Interviewer: How does a nanobody grip a helical surface where exposed hydrophobic side chains lie among charged ones? That is the problem on our target, a bacterial thiamin/hydroxymethyl pyrimidine-binding YkoF putative domain-containing protein.

Target: MLITAQFSIYPLKVENYGDYVYDTVRIVKSFGLDVTVGPTSSVTYGDSELIFKAFNEVMRQFEGKVHFVFVITLSNACPKP

Starting nanobody: DVQLQASGGGSVQAGGSLRLSCVASQNISNFESVGWYRQVPGSQRERVALIVYDETFFAGSVEGRFTISRDNAKNSIYLQMNNLKPEDSAVYYCRASSDGSYWGQGTQVTVSS

This is the structural model for those sequences.
């Protein structure tokens, strides 16, 4: 189903947290998803299966490297622009 | 500059099968994302199948009928299309992506009822 996903990642106890934020956006884009980067969070829109695969890949690539909080808000109520 | 050569298109009756191939001029392991898109006249290209990292994705309209694979030794990406339907008729394009996108020329698939 088509959804909007707002997401942000908060790496914990690291000096290079900006690298992980950048990589999160890069990984989501690599799934063919457009990402709008905002001041506190990013937004993508697309097929829910593809978006969940992208988010899972972010978590998989950070496994064992950094502890994080990944905040994800999903909606099916936003009209396509 | 990366070049992609797509082939394997053709005409087939509904229920038939085709196998598309795409050969890259560079090692396909250098790309984070490889896959196939399709386009009918008057529409935007639609995502058909991707391999991204260790994940695969299929458009809902082709799931269960199409499979995608890569062969690093042959530098190739394949789309196996089974149980083809007239609505699968389109020009199919292969794509490879890392920090930019590279597209092959299209190969026509025509499915008659």
């Amino acid at each position: 189903m088509l959804i909007t996903a707002q997401f942000s990642i908060y790496p914990l106890k690291v000096e290079n947290y900006g690298d992980y934020v950048y990589d999160t956006v890069r990984i989501v884009k690599s799934f063919g998803l457009d990402v709008t980067v905002g001041p506190t969070s990013s937004v993508t829109y697309g097929d829910s299966e593809l978006i969940f695969k992208a988010f899972n890949e972010v978590m998989r690539q950070f496994e064992g490297k950094v502890h994080f909080v990944f905040v994800i808000t999903l909606s099916n109520a936003c009209p396509k622009p | 500059d990366v070049q992609l050569q797509a082939s394997g298109g053709g005409s087939v009756q509904a229920g038939g099968s085709l196998r598309l191939s795409c050969v890259a001029s560079q090692n396909i392991s250098n790309f984070e994302s490889v896959g196939w898109y399709r386009q009918v006249p008057g529409s935007q290209r639609e995502r058909v199948a991707l391999i991204v990292y260790d994940e695969t994705f299929f458009a809902g309209s082709v799931e269960g009928r199409f499979t995608i694979s890569r062969d690093n030794a042959k530098n190739s990406i394949y789309l196996q299309m089974n149980n083809l339907k007239p609505e699968d008729s389109a020009v199919y394009y292969c794509r490879a992506s890392s920090d930019g996108s590279y597209w092959g020329q299209g190969t026509q698939v025509t499915v008659s009822s």

Designer: Every effect I describe comes from a model's scoring of a predicted interface, so neither structures nor outcomes are measured. Numbering is sequential along each chain, not an antibody scheme. Initially, the binder's CDR2 loop covers target S30 and F31, while E32 in CDR1 pairs with target R26.

Interviewer: What does the substitution S97I do in CDR3?

Designer: Predicted affinity is higher, and this becomes the working design. Serine has no stable partner, whereas isoleucine rests against target S30, probably burying more surface. Other contacts shift too, including the loss of salt bridges from binder D54 and E55.

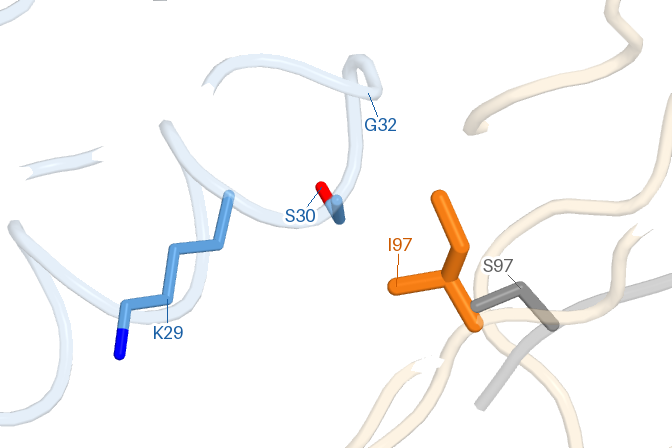
S97I beside target K29, S30 and G32, with the old side chain gray, the new orange and target residues blue. Each close-up shows one of several predicted models, with close polar atoms joined by dashes; the description keeps to bonds found in a majority of the models.

Interviewer: And V52Y+F57Q+S98R on top of that?

Designer: Predicted binding is far weaker, with no reliable placement of the binder. In CDR2, V52 and F57 had both covered target F31, while S98 in CDR3 was free. Tyrosine may crowd the site and glutamine may give up nonpolar contact, but their effects are inseparable here.

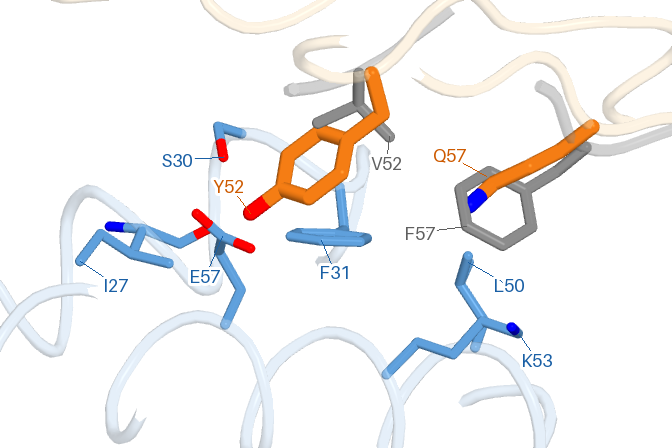
V52Y+F57Q laid onto the earlier pose, near target S30, F31, L50 and K53.

Interviewer: How does E32D+Y53F+I97S fare?

Designer: It is inferior by the score. Binder D32 keeps the salt bridge to target R26, and F53 in CDR2 trades a hydrogen bond to target S30 for wider packing. Undoing S97I is the likeliest cost, since serine only grazes target S30.

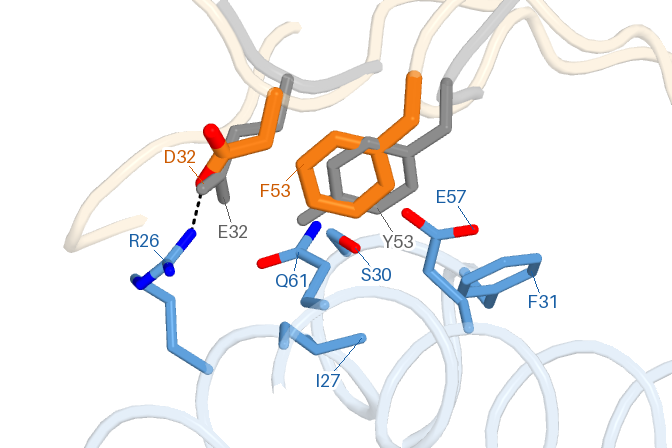
Y53F+E32D among target R26, I27, S30, F31, E57 and Q61.

Interviewer: What about L50E in CDR2?

Designer: That is expected to hurt badly, and the binding mode becomes uncertain. The binder's leucine had lain against target F31. A carboxylate is costly to strip of water, so it is probably a poor neighbour for that ring.

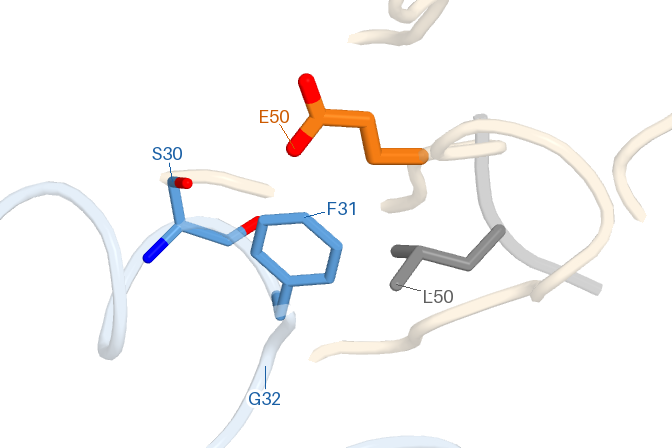
L50E near target S30, F31 and G32.

Interviewer: What happens with S33N+V52I+Y53F?

Designer: Predicted affinity is much lower. Binder S33, in CDR1, had hydrogen-bonded to the backbone of target S30, with V52 and Y53 packed alongside. Larger residues at 33 and 52 may not fit, although there is no trustworthy pose to show it.

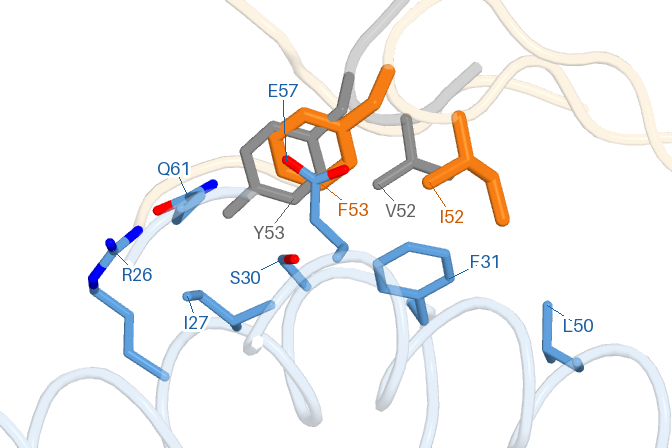
Y53F+V52I with target I27, S30, F31 and E57.

Interviewer: And Y53T alone?

Designer: The model predicts weaker binding. Tyrosine spans target S30, F31 and E57, but threonine merely brushes E57, and binder V52 loses its contact with S30. A short, branched side chain apparently cannot replace the ring's reach.

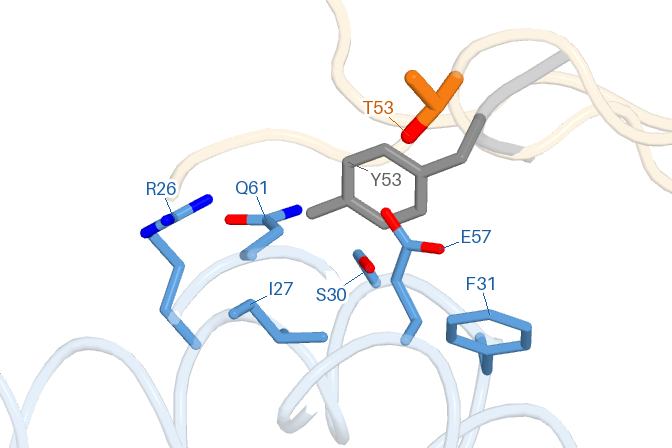
Y53T facing target S30, F31 and E57.

Interviewer: What comes of E32D+E55M+F57D?

Designer: Predicted binding is far stronger, and all three enter the working design. Binder E55 hardly reached target K53; flexible, nonpolar M55 lies against both K53 and F31. Binder D57 exchanges the ring's packing for a salt bridge to that lysine, D32 keeps its bridge to target R26, and framework R47 gains one to target D47. Packing and charge pairing may be better distributed, but no single substitution can take the credit.

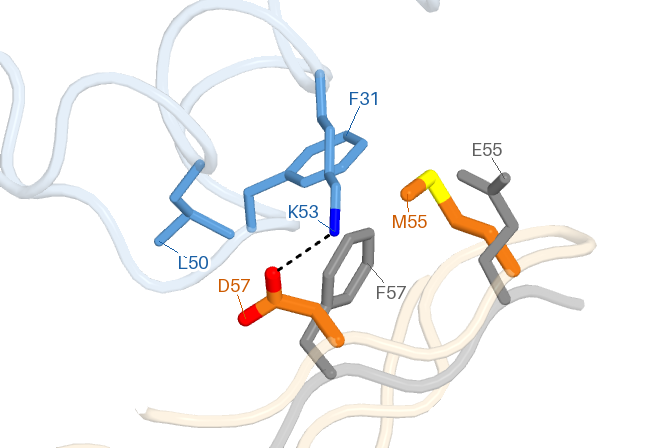
F57D+E55M beside target F31, L50 and K53.

Interviewer: Where does S33D+V52M+S98N lead?

Designer: To a design far inferior by the score, with no dependable pose. Binder S98 only skimmed target R26, so I suspect the other changes. Aspartate removes the hydroxyl that bonded to the target backbone, and methionine needs more room than valine.

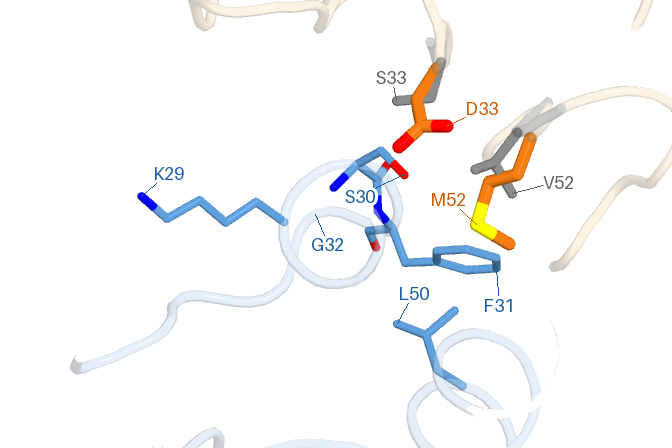
V52M+S33D superimposed on the earlier pose, near target K29, S30, F31 and G32.

Interviewer: How about L50W?

Designer: Predicted affinity is sharply lower. Unlike leucine, tryptophan finds no lasting contact, and binder Y53 also leaves target F31. Since glutamate fares badly too, this position seems to need both nonpolar character and modest size.

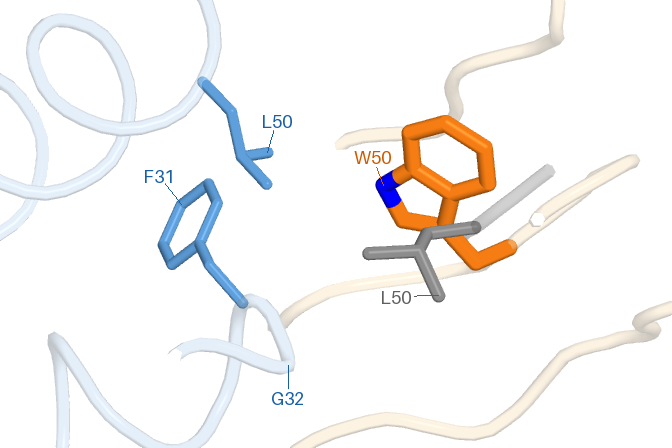
L50W next to target F31, G32 and L50.

Interviewer: And the round with L50F+Y53R+D57W?

Designer: It is expected to hurt. Binder F50 and W57 both reach target L50, but the salt bridges to target K53 and D47 disappear. Binder R53 touches only target Q61, leaving the patch tyrosine covered. Those losses plausibly outweigh the added packing.

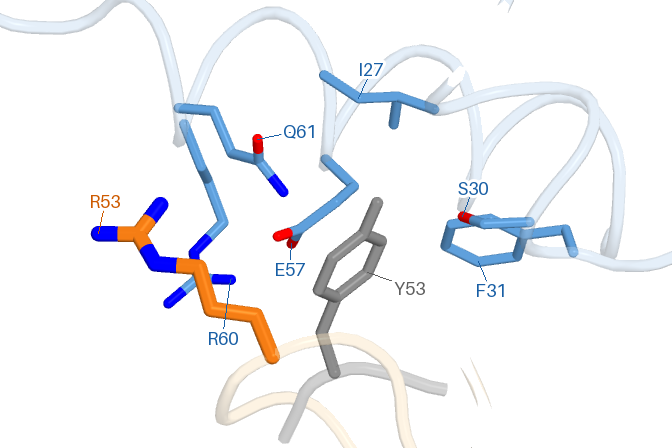
Y53R among target I27, S30, F31, E57, R60 and Q61.

Interviewer: What does D32N do?

Designer: Predicted affinity is essentially unchanged, and the working design keeps D32. Asparagine gives up the salt bridge to target R26 but hydrogen-bonds to target S30, while binder Y53 picks up R26. The charge appears replaceable by neutral polar contacts.

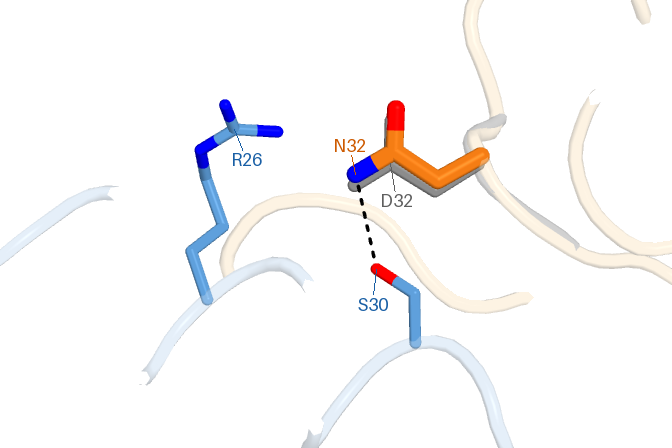
D32N with target R26 and S30.

Interviewer: What about S33T+Y53Q+R95V?

Designer: Binding is predicted to be much weaker, and the complex cannot be placed with confidence. Binder R95, in CDR3, only grazed target G32. Losing the ring at 53 and adding a methyl beside the backbone hydrogen bond at 33 seem likelier causes.

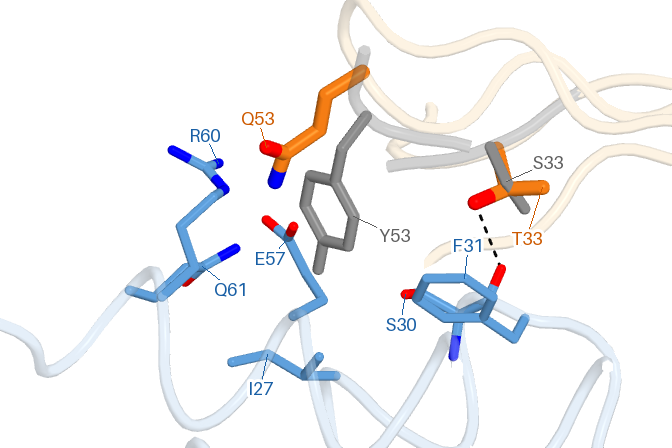
Y53Q+S33T near target I27, S30, F31 and E57.

Interviewer: How does D32S+L50Y+D57I compare?

Designer: By the score, it is greatly inferior. Binder S32 hydrogen-bonds to target S30, Y50 bonds to the backbone of target F31, and I57 meets target F31 and K53. Salt bridges to target R26, K53 and D47 all vanish. That combined loss, or bulk at 50, could be responsible.

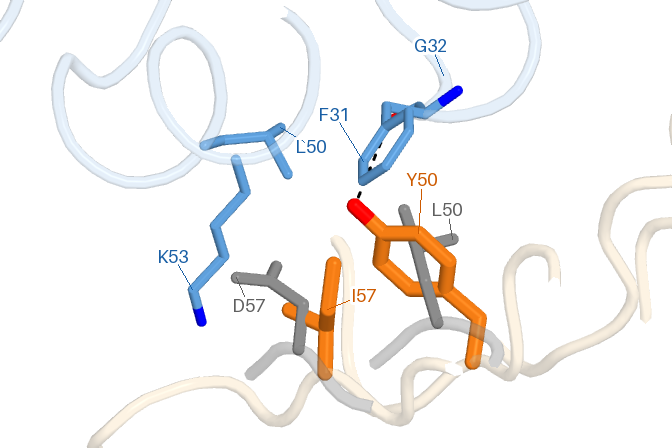
D57I+L50Y beside target F31, G32, L50 and K53.

Interviewer: And Y53F+D57L+D99F?

Designer: This is superior by the score and becomes the working design. In CDR3, D99 had no steady partner, whereas F99 lies across target Y22, V25, R26 and K29. Arginine and lysine have hydrocarbon stems that can support a ring. Binder F53 loses its hydrogen bond but adds target Q61, and L57 swaps a salt bridge for packing against target F31 and K53. The new CDR3 patch is an attractive explanation, though this round does not isolate it.

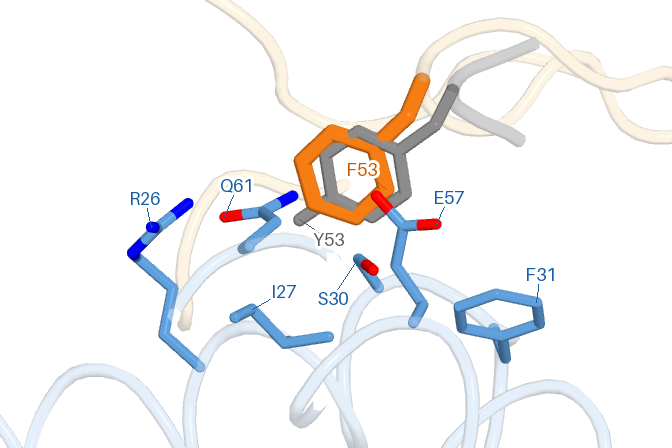
Y53F surrounded by target R26, I27, S30, F31, E57 and Q61.

Interviewer: What follows from V52P+D54M+R95H?

Designer: Much lower predicted affinity. Binder D54 had paired with target R60, despite sitting near the negative target E57; neither M54 nor H95 holds a contact. Proline still meets target S30 and F31, but may strain the loop.

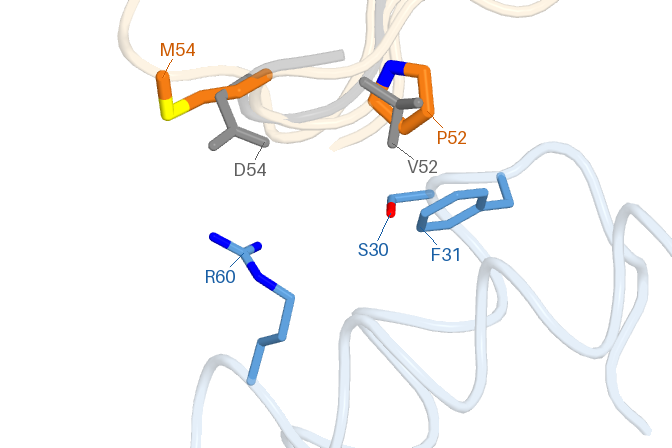
V52P+D54M with target S30, F31 and R60.

Interviewer: What is the effect of V52N+R95I+F99G?

Designer: It is expected to hurt severely. Glycine replaces the ring's broad packing with a backbone hydrogen bond to target K29, and binder I95 has no partner. Binder N52 hydrogen-bonds to target S30, but such bonds may not repay the loss of nonpolar surface.

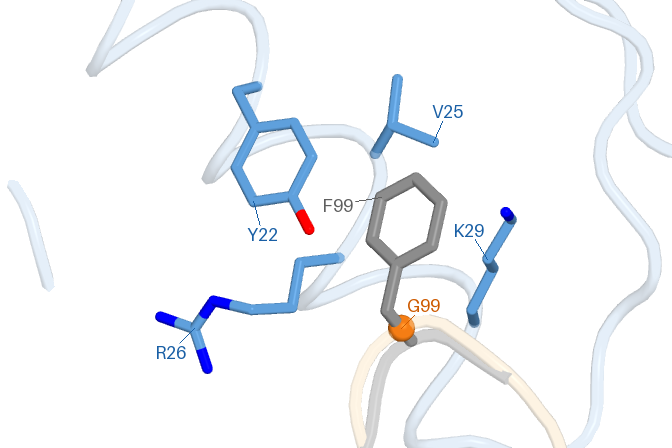
F99G opposite target Y22, V25, R26 and K29.

Interviewer: How about D54G+I97Y+F99D?

Designer: Modelled binding is weaker. Binder Y97 extends to target K29 and D99 hydrogen-bonds to target Y22. Against that, the phenylalanine's packing and the salt bridge to target R60 are gone, which probably matters more.

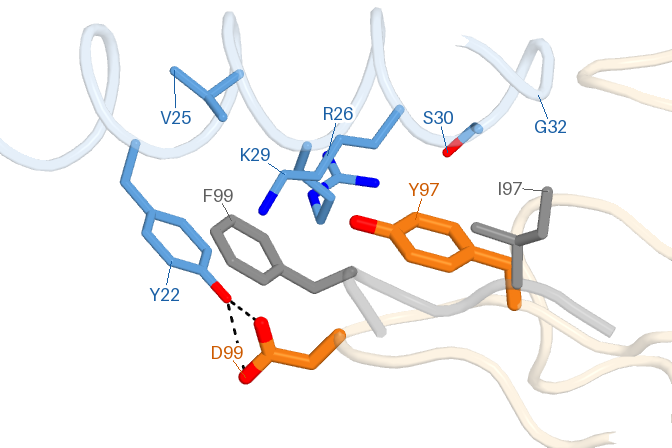
F99D+I97Y near target Y22, V25, R26, K29 and S30.

Interviewer: And V52I+M55T+R95L?

Designer: Affinity is predicted to be lower. Isoleucine retains valine's contacts, but T55 and L95 hold none, and target F31 loses its contact with both binder 55 and F53. Uncovering that ring may explain the drop.

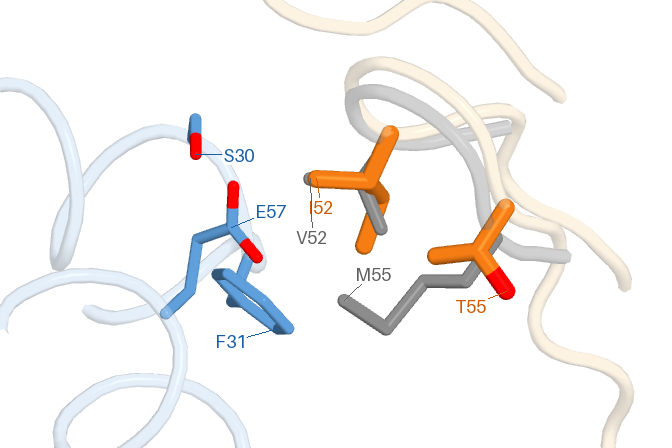
V52I+M55T beside target S30, F31 and E57.

Interviewer: Which design is best overall?

Designer: The one carrying E32D+Y53F+E55M+F57L+S97I+D99F. Its predicted binding is far stronger than the starting nanobody's, and its interface is modelled with confidence.

Final sequence: DVQLQASGGGSVQAGGSLRLSCVASQNISNFDSVGWYRQVPGSQRERVALIVFDMTLFAGSVEGRFTISRDNAKNSIYLQMNNLKPEDSAVYYCRAISFGSYWGQGTQVTVSS

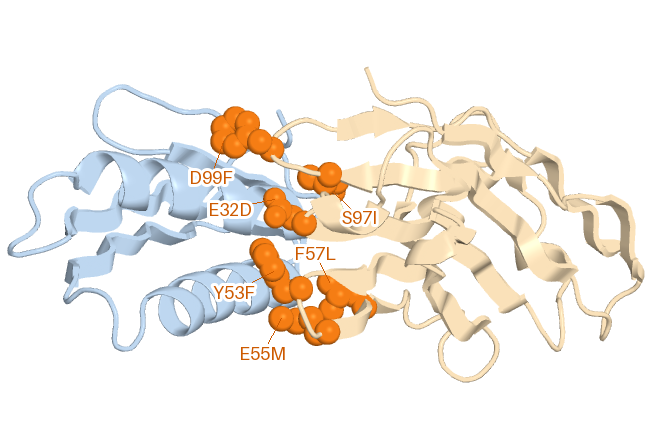
The final complex, with the target pale blue, the binder pale orange and side chains that differ from the start as orange spheres.

Interviewer: So what does this target want from a binder?

Designer: The predictions favor nonpolar cover around target S30 and F31: moderately sized L50 and V52, an aromatic ring at 53, and M55 and I97 alongside. They also favor designs with binder F99 across target Y22, V25, R26 and K29. Binder 57 can meet target K53 through either aspartate's charge or leucine's packing. Around that core, the best design keeps S33 bonded to the target backbone and D54 paired with target R60, while position 32 tolerates aspartate or asparagine.

They disfavor a negative charge or a bulky ring at binder 50, and losing the ring at 53. Every combination that changes S33, V52, D54 or R95, or removes M55 or F99, also has lower predicted affinity, though those warnings are less certain because the substitutions never occur alone.